# Shaping a minibinder for a DUF302 protein

An arginine stands out on this site, a positive charge at the rim of a hydrophobic patch. It belongs to the target, a DUF302 domain-containing protein from Bacteroidota.

Target sequence: MKINVIIAGIILFTSSITTAQTQVMEKPVVMLEDQSRYGFDETISQLSAIIVERGWKITTTHDLQGTMKKNGKEVLPVSVIELCNPNHAYQILSKDEFRNVSPMLPCRISVYEKSDGITYLSRMNAPAFAGMIGGEAGITMVRAFNETEEMLGGVIRK

Starting binder, 67 residues: SLLDRDWSNLSDSDEAELYDLIDQIFKLAEKIANTSPDDPLHKYYVVELRLIQRVFMDKLREIAAAQ

The predicted pose of the binder on its target:
């Protein structure tokens, strides 16, 4: 297929979709929270296994409850899993114009118990920020988010 | 207008970049078509497609402005 035909097709397709989306966007939430189908320890175990199975790396798991206890403060269980896909990170870190995004790398998923005894997960609403970042970095942010959301499907209560 | 423009005389670098974006668009469109609208992921795949399309359109405008 000639590139002129392909480009014309995409231009027309993009214009059609833009016209259909005329609704005023609702204010986005900053953090996305869902209930786990498991308890605290099992959520971390199951999610960690899924992360590795999907070829991502767990760079650090921060035991925030333990940190609070060392400082004389009692809180319910809470941990933050830091995970990274080196290919996505490379797309951002290898270009000077995108290196300022590095504070958002690696991806982070928080797992915590609330006073109702239910375990929850939280992560940043990366799609809401990706448009402001733009370019290849914005694409990479949403792509990475979509991959981690696929992982979370294995632990989130339906 | 970008629709009326002849895109067949691109530098090797621009052509490679455009074909890479085109490939990403087609792959994601296929993924969306294979995802139930009731799946919570459907809307996030649509957001990804929108961002790729925006980068694609910006690249076309950049090429057009340079000529």
């Amino acid at each position: 297929m000639k590139i002129n035909v392909i480009i014309a097709g995409i231009i027309l397709f993009t214009s059609s979709i833009t016209t259909a989306q005329t609704q005023v966007m609702e204010k986005p939430v900053v953090m996305l929270e869902d209930q786990s189908r498991y308890g605290f320890d099992e959520t971390i175990s199951q999610l960690s296994a899924i992360i590795v199975e999907r070829g991502w790396k767990i760079t650090t798991t921060h035991d925030l409850q333990g940190t609070m206890k060392k400082n004389g403060k009692e809180v319910l269980p809470v941990s933050v899993i830091e995970l990274c896909n080196p290919n996505h990170a490379y797309q951002i870190l290898s270009k000077d114009e995108f290196r300022n995004v590095s504070p958002m790398l690696p991806c982070r998923i928080s797992v915590y118990e609330k006073s109702d005894g239910i375990t929850y997960l939280s992560r940043m609403n990366a799609p809401a920020f990706a448009g402001m970042i733009g370019g290849e970095a914005g694409i990479t942010m949403v792509r990475a988010f979509n991959e981690t959301e696929e992982m979370l499907g294995g632990v989130i209560r339906k | 207008s970008l629709l009326d423009r002849d895109w067949s005389n691109l530098s090797d670098s621009d052509e490679a970049e455009l074909y890479d974006l085109i490939d990403q668009i087609f792959k994601l469109a296929e993924k969306i078509a294979n995802t139930s609208p009731d799946d919570p992921l459907h809307k996030y795949y649509v957001v990804e497609l929108r961002l790729i399309q925006r980068v694609f359109m910006d690249k076309l405008r950049e090429i057009a402005a340079a000529q």

That arginine is R143, and it forms a salt bridge with binder E48. The binder's second helix lies against the surrounding patch, while its opening loop and both helices meet the target's greasy N-terminal helix. All structures and outcomes here are computed, not measured. Each trial mutates the baseline, meaning the best design so far, and is compared with it.

## The second helix and the opening loop

Trial 1. Should Y44F go into an affinity-maturation round?

Prediction: It is optional; binding seems unaffected, and the baseline stays. Either ring at this second-helix position rests against target P127 and F145, and the backbone hydrogen bond to target N146 persists. The tyrosine hydroxyl appears dispensable.

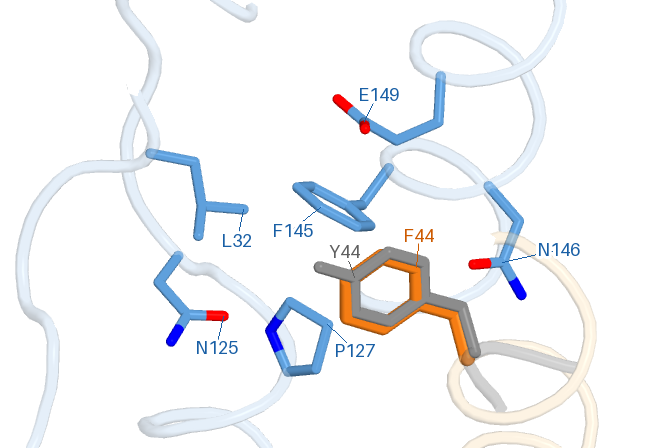
Y44F beside target P127, F145 and N146, with the old side chain gray, the new one orange and target residues blue. In every panel, a dashed line is a polar contact in that particular model; only those that persist from model to model count as bonds in the text.

Trial 2. Are D6N, I52W and L60K together expected to increase affinity?

Prediction: No; a large decrease is expected, and none is kept. In the baseline, loop residue D6 hydrogen-bonds to target N4, while on the second helix I52 meets target I139 and L60 meets target I7 and I11. The variant cannot be placed reliably, so its contacts are unknown. A bulky ring and a new charge may disturb the hydrophobic packing, but no single mutation can be blamed.

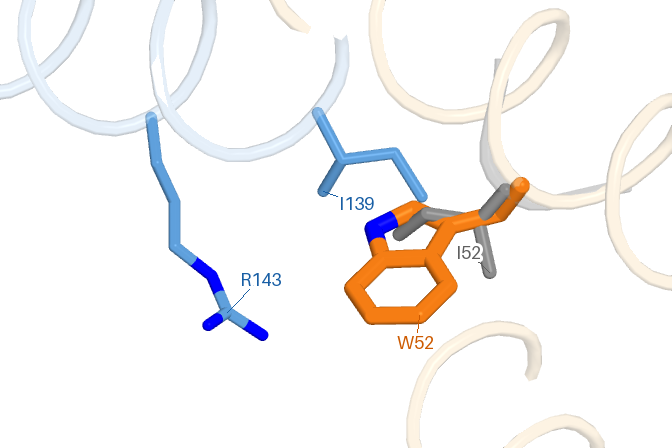
I52W with target I139 and R143.

Trial 3. What is R54N likely to do to binding?

Prediction: Likely nothing, so the baseline stands. R54, on the second helix, only grazes target G131, and asparagine makes no lasting contact. There seems to be little here to lose.

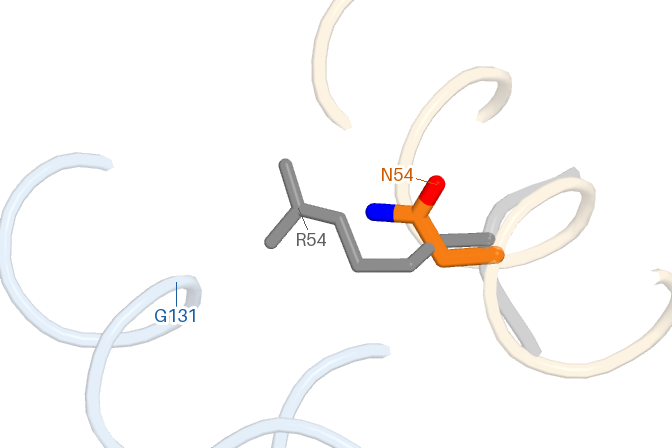
R54N with target G131.

Trial 4. Would you expect L3A to loosen the binder's hold?

Prediction: No, the modelled hold is about the same, and L3 stays. This loop leucine lies against target A8, I11 and L12. Alanine no longer reaches L12, while binder F26 picks up target I10. The full length of leucine appears unnecessary.

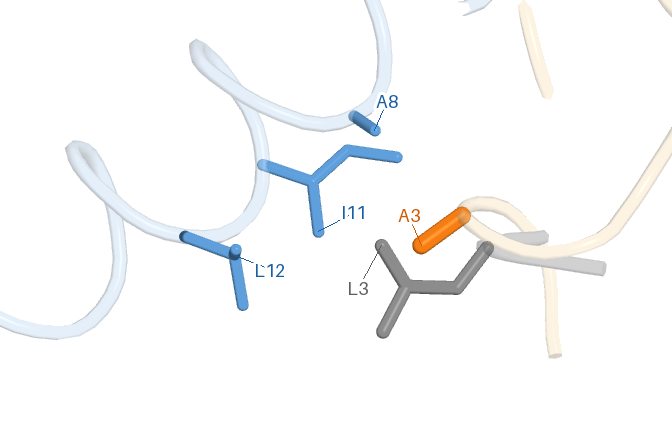
L3A with target A8, I11 and L12.

Trial 5. Would one anticipate the R50Q variant to bind less well than the baseline?

Prediction: No, comparable binding is anticipated, and the baseline is unchanged. On the second helix, R50 touches and hydrogen-bonds to target Q21. Glutamine instead touches target T18 and bonds to its backbone, and binder L49 gains target I17. One polar contact seems to stand in for another.

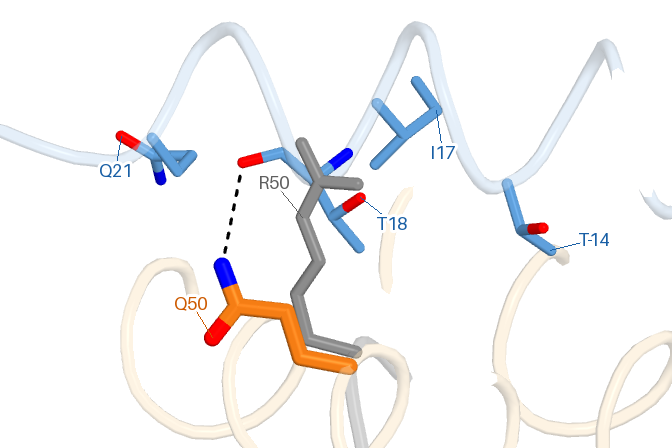
R50Q with target I17, T18 and Q21.

Trial 6. Should E48Q and R50S go into an affinity-maturation round?

Prediction: No; they seem to undermine binding severely, and both are dropped. Baseline E48 lies against target V142 and R143, pairs with the charge of R143 and hydrogen-bonds to target N146, while R50 bonds to target Q21. The variant has no trustworthy bound arrangement. Neutral glutamine cannot keep the salt bridge, which is a plausible cause, though the short serine may also contribute.

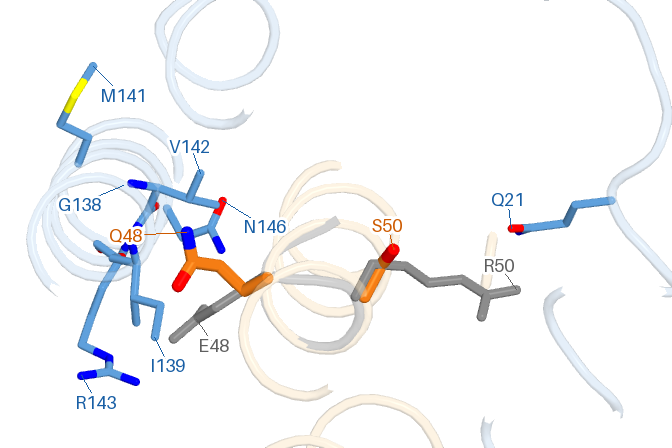
E48Q and R50S laid onto the earlier design's pose, with target Q21, V142, R143 and N146.

## The hydrophobic patch and its acidic edges

Trial 7. Are W7Y, E17Y and R54N together expected to increase affinity?

Prediction: Yes, an increase is expected, and all three enter the baseline. In the opening loop, Y7 keeps tryptophan's backbone hydrogen bond to target N4 and its contact with target I7, and also leans on N4. On the first helix, Y17 touches and hydrogen-bonds to target E136, where E17 has no steady partner. N54 gives up the faint contact with target G131.

Elsewhere, binder I25 gains target T14, binder A29 gains target F13, binder F26 shifts from target I6 to I10, and binder R50 loses its bond to target Q21. Replacing an acid with a hydrogen-bond donor near a glutamate makes chemical sense, and R54N alone is neutral, but the credit cannot be assigned to either tyrosine.

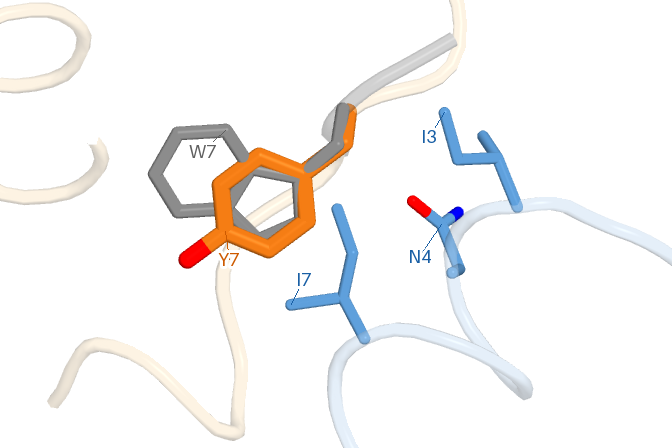
W7Y with target I3, N4 and I7.

Trial 8. What is I52G likely to do to binding?

Prediction: Likely diminish it, so I52 stays. Isoleucine sits against target I139, which glycine scarcely reaches, and binder I25 loses target T14. The cost probably comes from lost hydrophobic packing, and glycine may also destabilize the second helix.

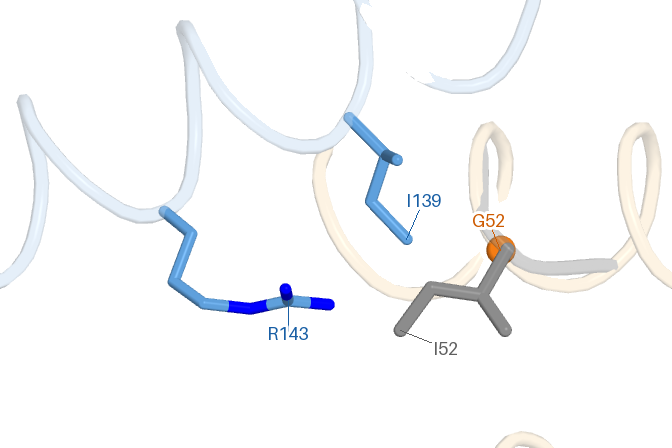
I52G with target I139 and R143.

Trial 9. Would you expect K31R with Y44G to loosen the binder's hold?

Prediction: Yes, the modelled hold loosens, and neither is kept. On the first helix, K31 forms a salt bridge with target E150 that arginine does not maintain. G44 keeps the backbone bond to target N146 but has no ring to cover target P127 and F145.

Binder L41 and V47 gain target N146 and P127 respectively, while binder Y17 loses target E136 and binder I25 loses target T14. Since phenylalanine is tolerated at 44, the ring may be what matters there, although the lost salt bridge could also explain the result.

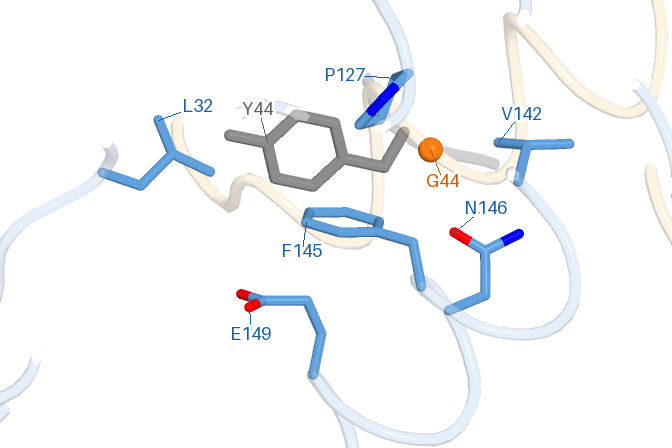
Y44G with target P127, F145 and N146.

Trial 10. Would one anticipate the P40R variant to bind less well than the baseline?

Prediction: No; one would anticipate much better binding, and R40 joins the baseline. Proline, in the loop between the helices, has no steady contact with the target. Arginine reaches target E149, forming a salt bridge with its side chain and a hydrogen bond to its backbone. These apparently outweigh any repulsion from target R123 nearby.

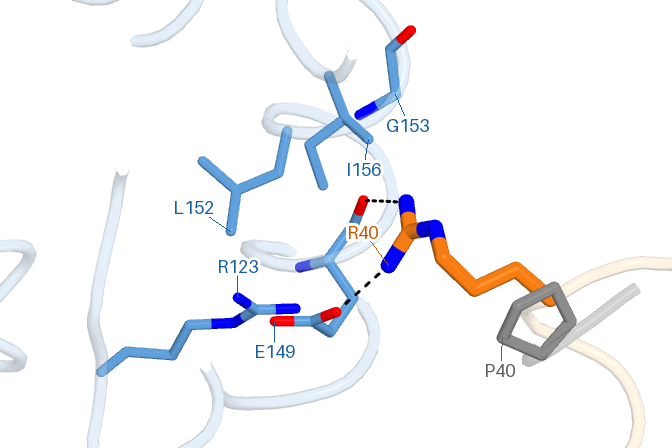
P40R with target R123 and E149.

## The second helix's far end and the connecting loop

Trial 11. Should I52D and F56V go into an affinity-maturation round?

Prediction: No; they seem to weaken binding greatly, and the baseline stands. D52 still touches target I139 and adds a salt bridge to target R143. F56 covers target I7 and I10, whereas valine only brushes I10. Binder I25 and A29 also lose their packing along the target's N-terminal helix, though binder E15 gains target I3. The new charge pair seems unable to make up for the lost hydrophobic contact, but each mutation's share is unknown.

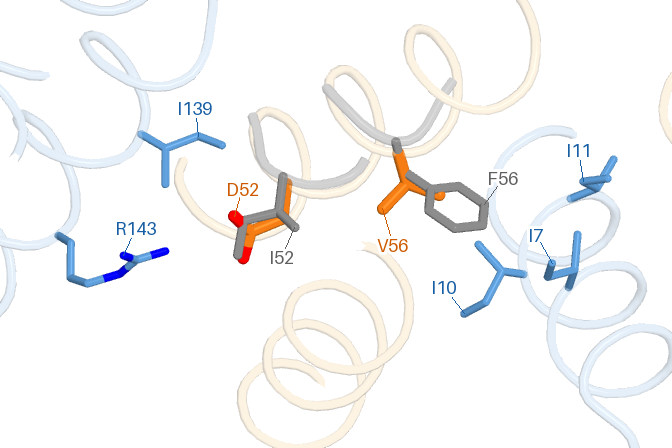
I52D and F56V with target I7, I10, I139 and R143.

Trial 12. Are R40M and L60H together expected to increase affinity?

Prediction: No; a large decrease is expected, and both are discarded. Uncharged methionine loses arginine's bonds to target E149. Histidine, more polar than leucine, keeps target I7 but loses I11. The opening loop also shifts: binder L2 gains target A8 and I11, binder L3 trades target I11 and L12 for V5, and binder D6 loses its bond to target N4. Trial 10 makes the missing arginine a likely contributor, without clearing L60H.

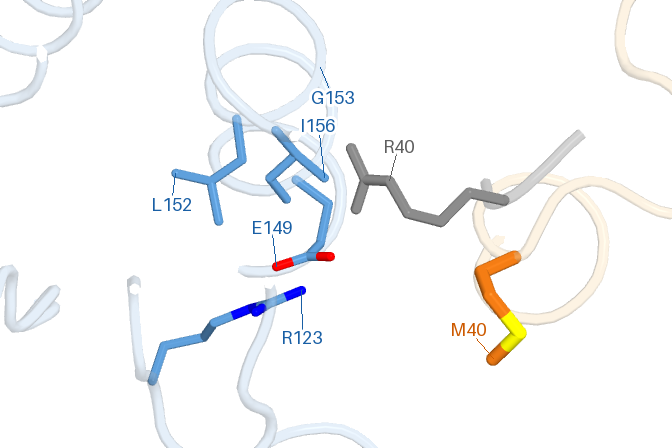
R40M with target R123 and E149.

Trial 13. What are R40T and F56A likely to do to binding?

Prediction: Likely diminish it sharply, so neither carries forward. Threonine loses the link to target E149, and alanine leaves target I7 and hardly reaches I10. Binder D6 and Y7 lose their bonds to target N4, and binder I25 loses target T14, while binder Y19 gains a bond to the backbone of target M1. Weakening separate anchors at once may explain the size of the drop.

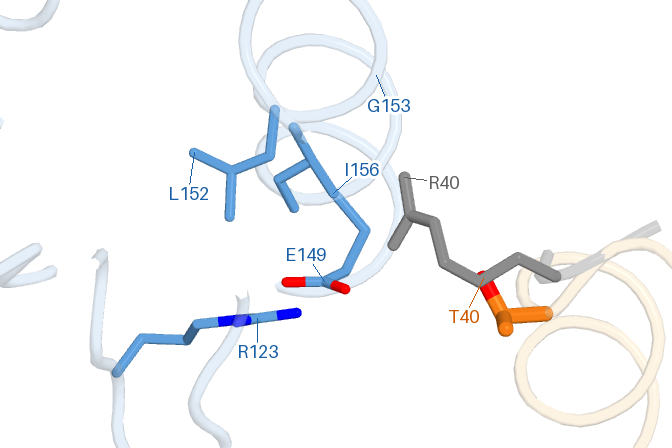
R40T with target R123 and E149.

## The polar margins of the interface

Trial 14. Would you expect L28M with R50Q to loosen the binder's hold?

Prediction: No, the modelled hold tightens, and both enter the baseline. Neither leucine nor methionine at 28, on the first helix, steadily touches the target. R50 rests on target T18 in this baseline, whereas glutamine only skims target Q21. Binder I25 loses target T14, and binder L49 loses target I17 and T18. The contacts do not explain the gain, and the neutral result for R50Q alone comes from a different baseline.

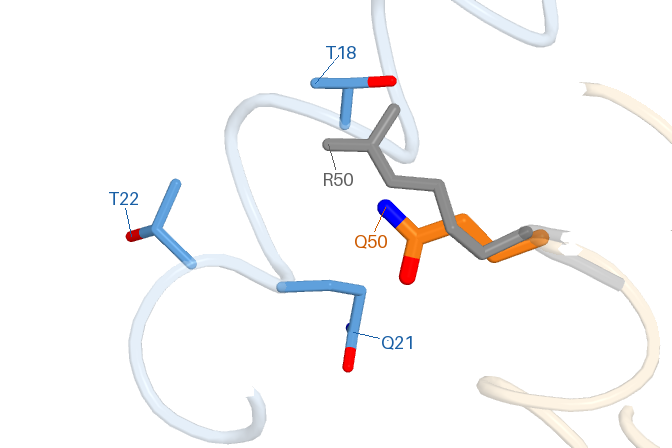
R50Q with target T18, Q21 and T22.

Trial 15. Would one anticipate the R5E variant to bind less well than the baseline?

Prediction: No, comparable binding is anticipated, and R5 stays. Either side chain in this opening-loop position makes only glancing contact with target N4, which may be why reversing the charge matters so little.

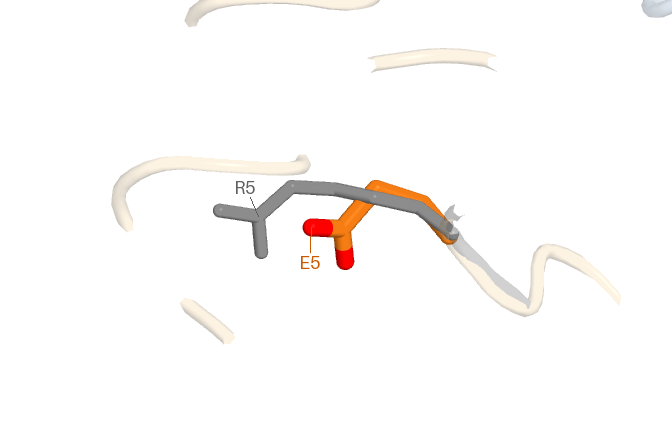
R5E, with no target residue close enough to be drawn.

Trial 16. Should Q24R and Q53K go into an affinity-maturation round?

Prediction: Yes; they seem to boost binding, and both are kept. On the first helix, Q24 hydrogen-bonds to target R143, whereas arginine forms a salt bridge with target E136. On the second, K53 keeps glutamine's packing against target T14 but moves the hydrogen bond from T14 to T18. Binder E15, Y19 and L49 gain target I3, I6 and I17 respectively, while binder I25 loses target I10. The new charge pair is a plausible source of the gain, though neither mutation is tested alone.

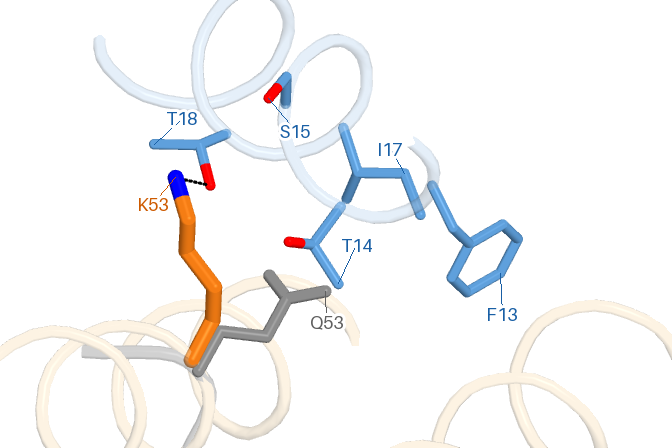
Q53K with target T14, I17 and T18.

## The whole interface

The best design carries W7Y, E17Y, Q24R, L28M, P40R, R50Q, Q53K and R54N. It is predicted to bind far better than the start, with a confidently modelled interface.

Final sequence: SLLDRDYSNLSDSDEAYLYDLIDRIFKMAEKIANTSPDDRLHKYYVVELQLIKNVFMDKLREIAAAQ

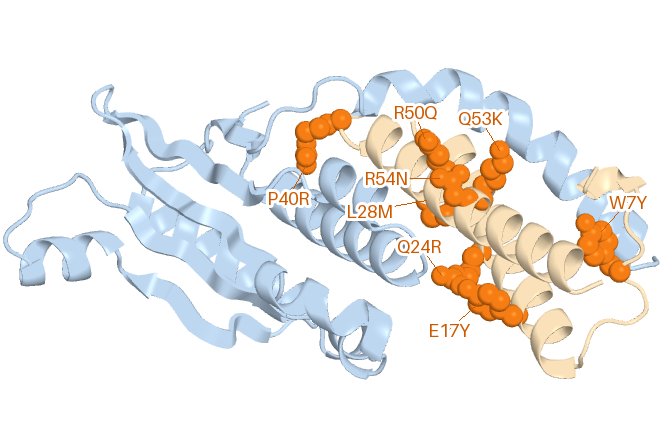
The final complex, with the target pale blue, the binder pale orange and side chains that differ from the start as orange spheres.

What does this target want from a binder? The predictions favor a hydrophobic center: an aromatic ring at binder 44 against target P127 and F145, isoleucine at 52 against target I139, and large nonpolar side chains at 56 and 60 along target I7, I10 and I11. Among these, only the cost of removing I52 is shown in isolation.

Around that center, they favor partners for the target's charges. The clearest is arginine at binder 40, reaching target E149. Combined mutations also suggest glutamate at 48 for target R143, and tyrosine at 17 and arginine at 24 for target E136. Binder positions 3, 5, 50 and 54 tolerate the single mutations tried. The predictions disfavor variants that shrink the central hydrophobic side chains, make them polar, or give up the charges at 40 and 48.